The target was a cytidine deaminase from Bacillota: MDREALIEAAKQAREKAYVPYSKFQVGAALLTTNGKVIQGCNVENASYGLTNCAERTALFKAISDGESTFAAMAVIGDTEEPISPCGACRQVMVELCPPDMPVILTNLKGDVTETTVKALLPGAFDKEDLAYDRTDQT

The starting binder was a nanobody (VHH): QVQLVESGGGLVQAGGSLRLSCAASGSGVRFLPMGWYRQAPGKQRDFLAVITTSGGTIYADSVKGRFTISRDNAKNTAYLQMNSLKVEDTAVYYCAALTDDRPRGYYWGQGTQVTVSS

A model of the two together, with the target as the first chain:
């Protein structure tokens, strides 16, 4: 499993998106601690507050399947620049993912932006996640 | 408790190689992904590579092809083989192990200095 395989998994997930309203398909692939890949796609609703993004679909599916944490995520859409997660997805990543987890944002042209969960929502971790940088001491 | 100890840093000429090691100890650590990060003076900590317990790897573009992450699960040790080193690779290199405990995050080592001279 490498980055390109994770991106390909996200691309495959994108093809399954339910997007009758926007026609904008997004795919996500989440790499677990033991090497499993959990895919998600966006699933729209006529009520926009009920629409679920690809990133959240992958994360909620992973959590409900009993996965506890994650090593990387890739997200892909048909965009001119590498796709940018929306604010709600960033907030859910902050809740469920390690702050320094790599997040790979890409498009169908092969452009890539490499970032982290912390970088996607700066400030969210500085106060609430001080323990996240700790090392256990005896 | 999880403890991480990096080693293998030092001074090396541009074009050279170094191998960093990260010995991890503590309850449950062998089931955690391990990663390497670096921080140059005045910069944020940058992701370099992560390896899962099954050997899956993700590399940052800046080091792909030059750096290789590996692990020895029997020894709870991760390695970073750094080839074709450049002056811009000068930084403190940190090993990390991802915790499954809440709050989620990483256990970090103390860091090891790598200095690449021209």

Residues are numbered sequentially along each chain, with no antibody numbering scheme. All structures and outcomes described here were computed, and none was measured in an experiment.

The site combined the target's N-terminus, the stretch from L31 to G35, the segment from S68 to A71 and the region from L96 to P102. The binder's CDR2 lay against the first two, while CDR3 reached the last two. Framework residues also took part, meeting target R3, E4, D100, P102 and E114. Each variant carried one binder mutation and was compared with its parent, the best design up to that point.

## Variant 1: I58V

I58V, in CDR2, brought a large predicted loss. The parent's isoleucine had packed against target D2, R3 and L31, whereas the variant could not be placed on the target with confidence. Valine keeps the branch at the beta carbon but is one carbon shorter, so it may have underfilled this space.

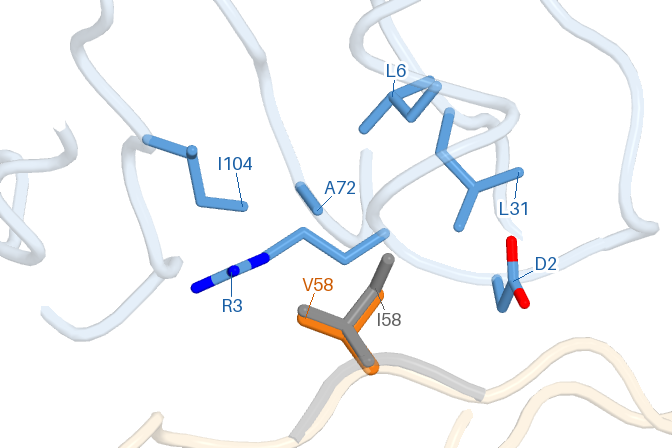
I58V overlaid on the parent's pose near target D2, R3 and L31, with the old side chain gray, the new one orange and target residues blue. Here and below, any dashes link polar atoms that lie close in one sampled model; the text follows the consensus of the predictions, so the two can differ.

## Variant 2: T57K

The neighboring mutation T57K came out far behind in the prediction. T57 had formed a main-chain hydrogen bond with the backbone of target M1, and no reliable pose emerged with lysine. Lysine has the same backbone groups, so that contact alone did not explain the result. Threonine's preference for an extended backbone may have mattered.

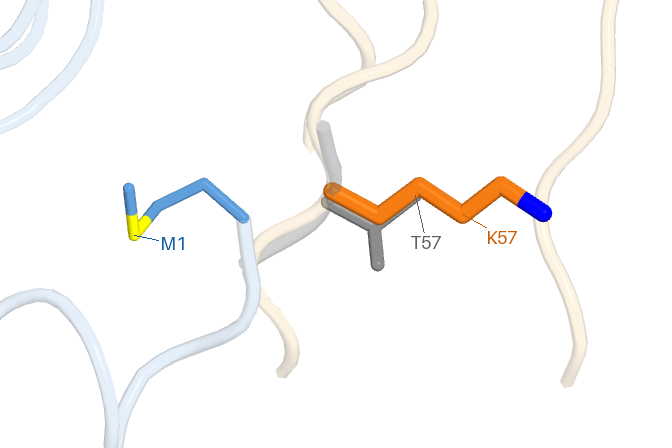
T57K beside target M1.

## Variant 3: F31L

In CDR1, F31L produced a large predicted loss, leaving the binder's placement uncertain. F31 had only grazed target T33, so its interface contacts offered little explanation. The aromatic ring may instead have supported the shape of the binder's own loop.

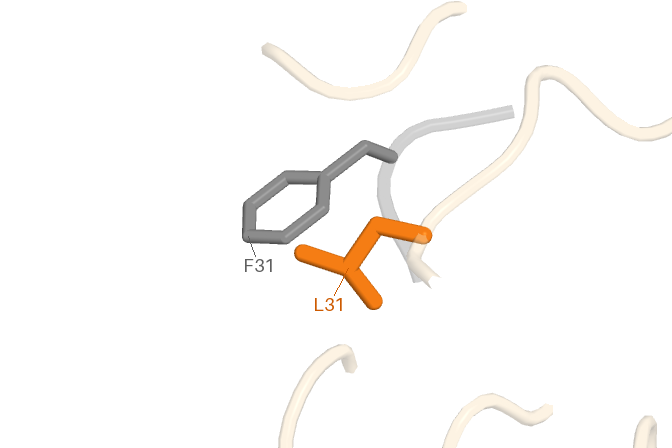
F31L, with no target residue near enough to be drawn.

## Variant 4: V50I

V50I, in CDR2, gave a large predicted gain. Valine had scarcely reached target A71 and P102, but isoleucine packed against A71, suggesting that the extra carbon filled a small hydrophobic gap.

Contacts also shifted elsewhere. Binder L32 gained packing on target T33 and T69, and binder T52 on target T33. Binder L98 left target T69, binder Y106 left target D100, and binder R104 lost its hydrogen bond to the backbone of target S68. This variant became the parent.

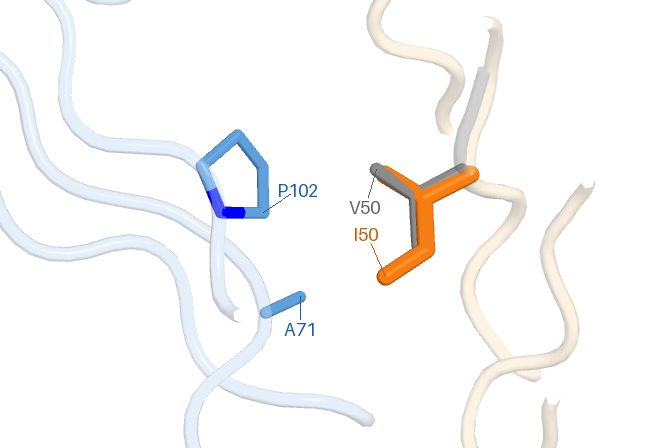
V50I beside target A71 and P102.

## Variant 5: S54Y

With S54Y in CDR2, the design fell far behind in the prediction. Serine had made a hydrogen bond to the backbone of target N34, and the tyrosine variant had no dependable pose. Tyrosine also carries a hydroxyl, but at the end of a bulky ring, probably too distant to serve the same purpose.

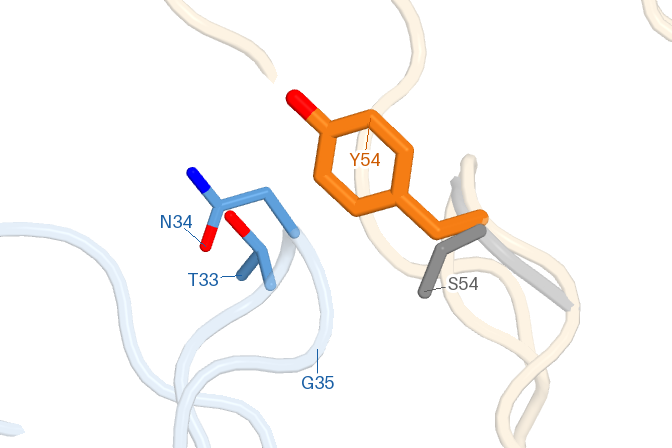
S54Y overlaid on the parent's pose near target T33, N34 and G35.

## Variant 6: L32V

The CDR1 mutation L32V resulted in a predicted loss. Leucine had packed against both target T33 and T69, while valine retained only T33. The shorter side chain apparently could not span the two threonines.

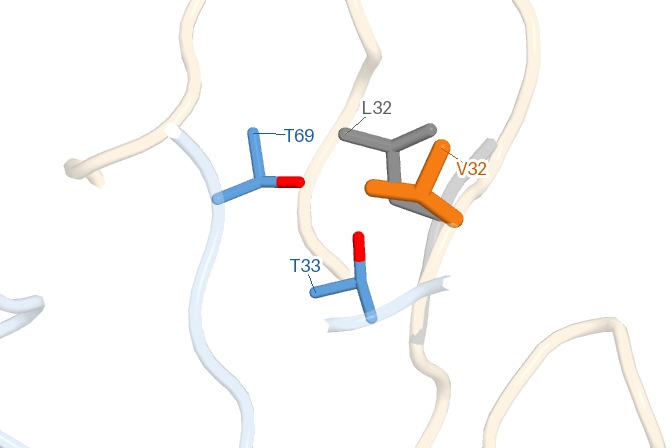
L32V near target T33 and T69.

## Variant 7: L98T

L98T, in CDR3, came out ahead in the prediction. Leucine had rested on target P98, whereas threonine packed against target T69. Binder P103 gained packing on target S68 and a backbone hydrogen bond to T69, and binder P33 packed on target A71, although binder L32 lost touch with T69.

A smaller, more polar residue may have let CDR3 settle closer to the target's serine and threonine. L98T was carried forward with V50I.

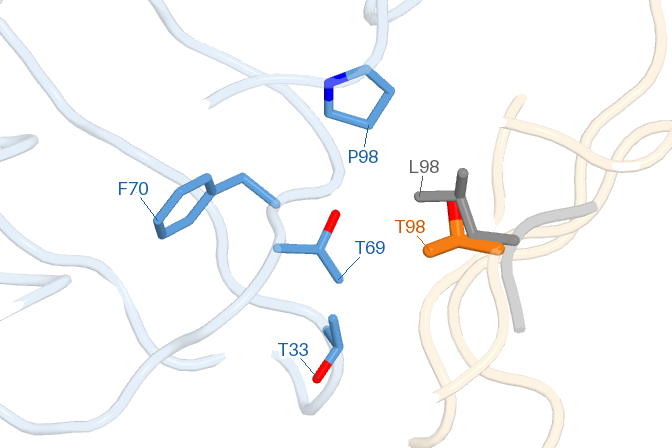
L98T near target T33, T69, F70 and P98.

## Variant 8: Y106K

A large predicted loss followed Y106K in CDR3. In the parent, tyrosine lay against target P98 and D100, but the lysine variant lacked a convincing pose. Although lysine might have paired with the aspartate, its flexible chain was probably a poor substitute for a flat ring resting on proline.

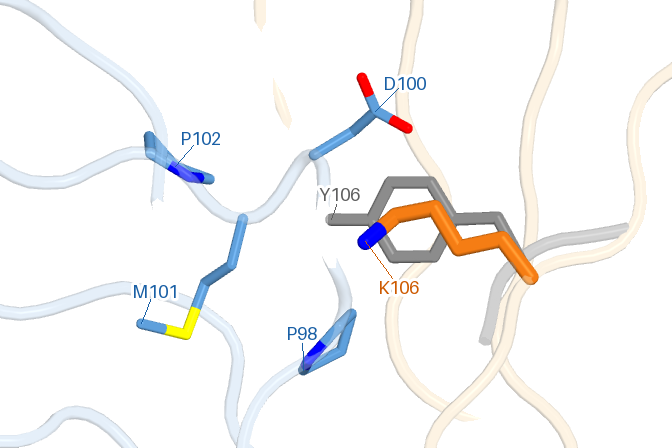
Y106K overlaid on the parent's pose near target P98, D100, M101 and P102.

## Variant 9: I50L

I50L left the design far behind in the prediction. Isoleucine packed on target A71 and P102 in the current parent, and leucine touched the same pair. Elsewhere, binder T52 lost target G35, while binder D61 lost packing on target E114 and approached the like charge of target E4.

Other changes looked helpful: binder L32 regained target T69, binder R104 bonded to the backbone of target E95, and binder K64 moved away from target R3. The contacts therefore gave no simple explanation, though moving the side chain's branch may have disturbed the overall fit.

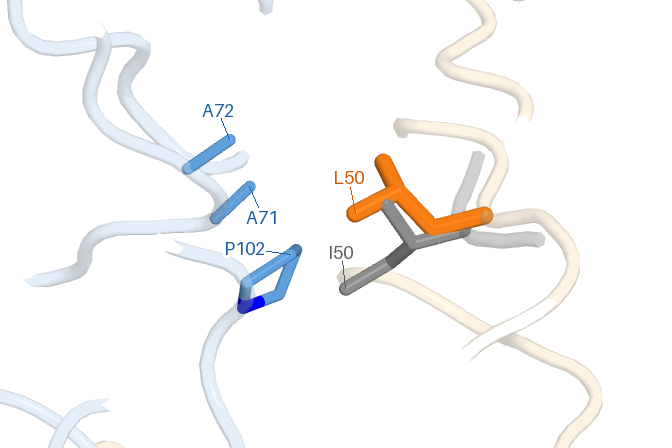
I50L beside target A71, A72 and P102.

## Variant 10: T53S

For T53S, in CDR2, the outcome was a large predicted loss. Serine kept both of threonine's hydrogen bonds to the backbone of target T33 and added one to target N34, while binder T52 lost its packing on target G35. Threonine's methyl group may have helped hold the loop in shape. An extra hydrogen bond did not guarantee a better design.

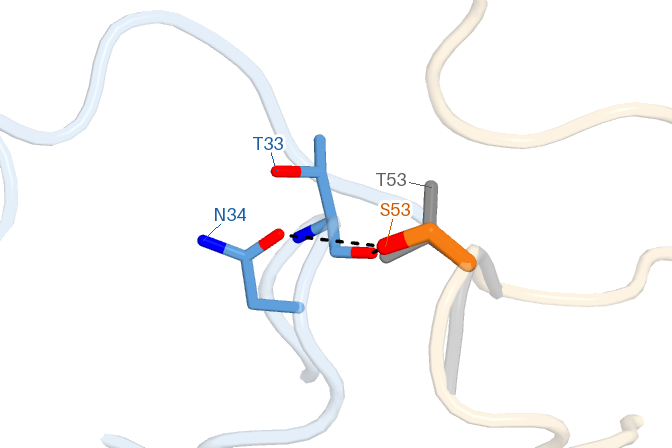
T53S beside target T33 and N34.

## Variant 11: P103Y

The CDR3 mutation P103Y finished far behind the parent in the prediction. Proline had packed on target S68 and T69 and made a backbone hydrogen bond to T69, whereas tyrosine held no consistent target contact.

Three other binder residues lost packing: P33 on target A71, T98 on target T69 and R104 on target L96. Replacing the compact, rigid proline probably changed how the loop sat.

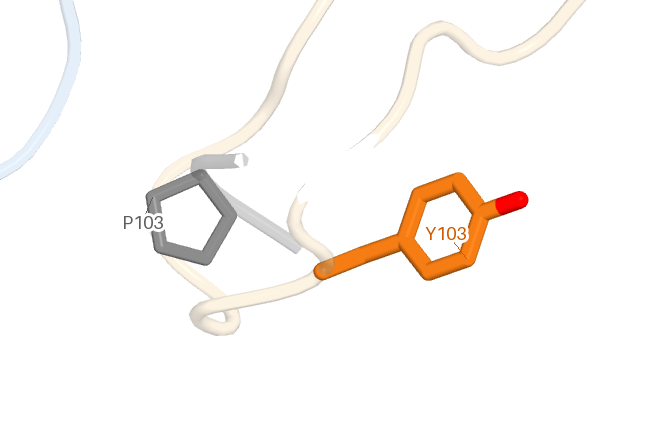
P103Y with the parent overlaid on the variant's pose and no target residue near enough to be drawn.

## Variant 12: I58L

I58L led to a large predicted loss. Isoleucine's packing against target D2, R3 and L31 gave way to an uncertain pose, as it had with valine. Since leucine matches isoleucine in size, this position appeared to need both its length and its beta branch.

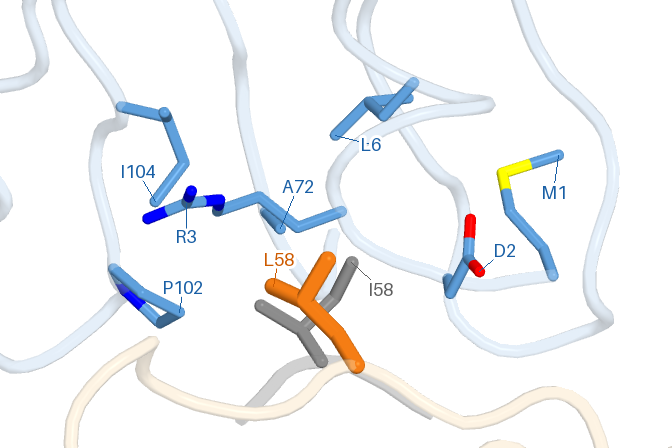
I58L near target M1, D2, R3, L6 and I104.

## Variant 13: Y106D

Y106D also came out far behind in the prediction, with no trustworthy pose. It removed the ring that had packed on target P98 and D100 and introduced a negative charge that could repel D100. Because the positively charged lysine had fared poorly too, loss of the ring was the likelier shared cause.

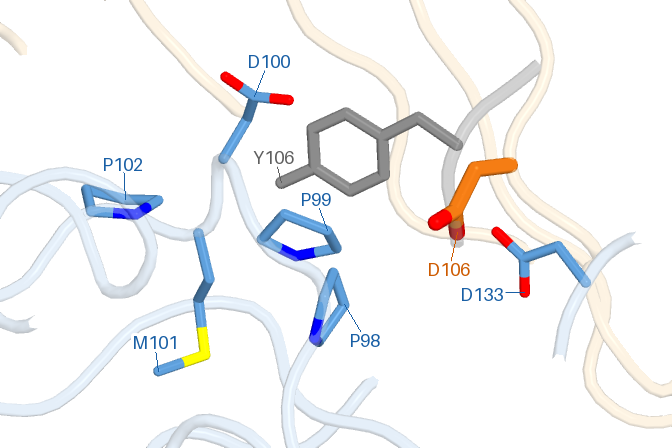
Y106D overlaid on the parent's pose near target P98, P99, D100 and P102.

## Variant 14: G56S

G56S, in CDR2, yielded a predicted gain. Glycine had made only glancing contact with target M1, whereas serine packed against target M1 and L31. Binder S54 also gained packing on target N34. A small side chain seemed to fill unused space without displacing its neighbors, and G56S joined V50I+L98T in the parent.

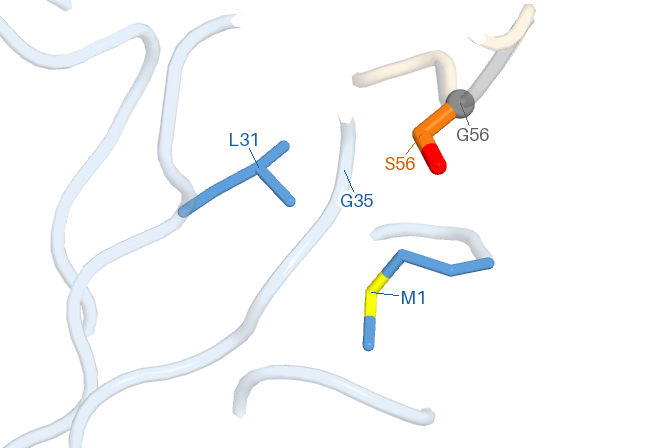
G56S beside target M1, L31 and G35.

## Variant 15: S54L

The prediction put S54L far behind. Serine had both packed on target N34 and bonded to its backbone, but the leucine variant could not be positioned reliably. Leucine has no hydroxyl and, like tyrosine, is much larger. Together, the two variants suggested a need for a small polar residue here.

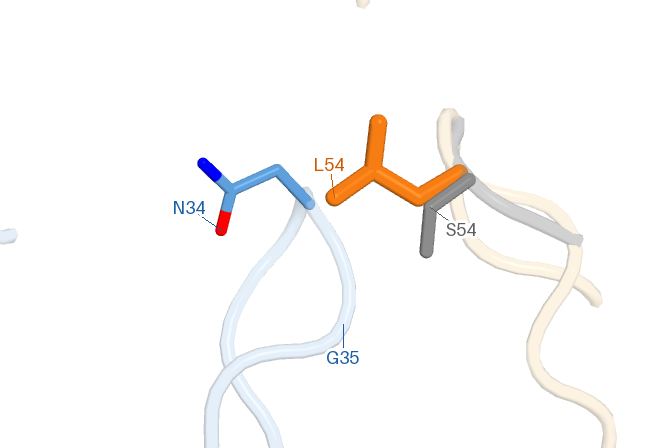
S54L overlaid on the parent's pose near target N34 and G35.

## Variant 16: P103V

P103V registered a predicted loss. Valine kept proline's packing on target T69 but lost target S68 and the backbone hydrogen bond. Binder P33 lost target A71, and binder S54 lost packing on target N34.

In exchange, binder L32 reached target T69, binder T98 reached target P98, and binder R104 bonded to the backbone of target E95. Valine preserved more of the local contact than tyrosine had, but neither appeared to reproduce the loop shape set by proline.

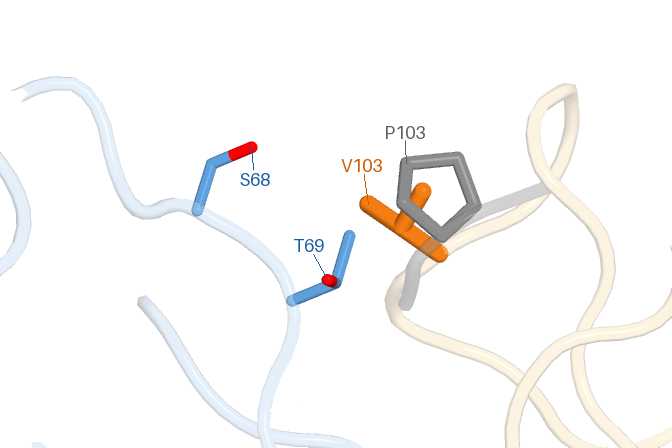
P103V beside target S68 and T69.

## The resulting design

The best design was V50I+G56S+L98T, which came out far ahead of the starting nanobody in the prediction and had a confidently modelled interface.

Its sequence was: QVQLVESGGGLVQAGGSLRLSCAASGSGVRFLPMGWYRQAPGKQRDFLAIITTSGSTIYADSVKGRFTISRDNAKNTAYLQMNSLKVEDTAVYYCAATTDDRPRGYYWGQGTQVTVSS

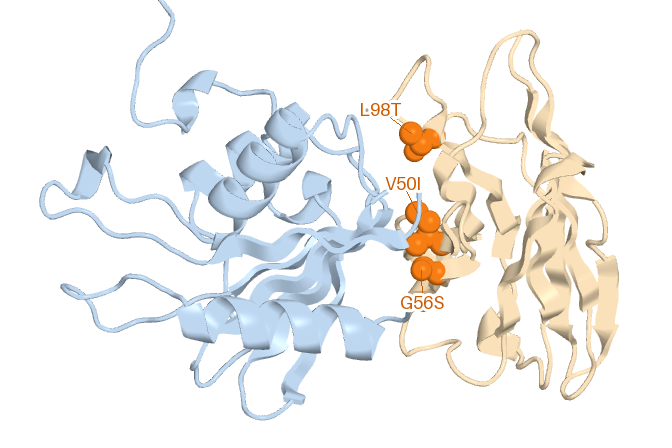
The final complex, with the target pale blue, the binder pale orange and the side chains that differ from the start shown as orange spheres.

## What the target favors

The predictions favored a closely fitted CDR2. This meant isoleucine at binder position 50 against target A71, and at position 58 against target D2, R3 and L31. Between them, serines at 54 and 56 suited target N34 and target M1 and L31, respectively. Threonines at 53 and 57 were preferred where the binder paired with the backbone of target T33 and M1.

In CDR3, the predictions favored threonine at 98 and rigid proline at 103 against target T69, with the tyrosine ring at 106 over target P98 and D100. CDR1 fared better with F31 and L32 than with smaller replacements.

The framework supplied further contacts that no mutation tested. Binder Y37 and W108 packed on target D100, and binder F47 on target P102. Binder D61 and K64 formed salt bridges with target R3 and E4, respectively.

The predictions argued against bulk at binder position 54, charge in place of the ring at 106, lysine at 57 and replacement of proline at 103. They also discouraged treating isoleucine, leucine and valine, or threonine and serine, as interchangeable on this surface.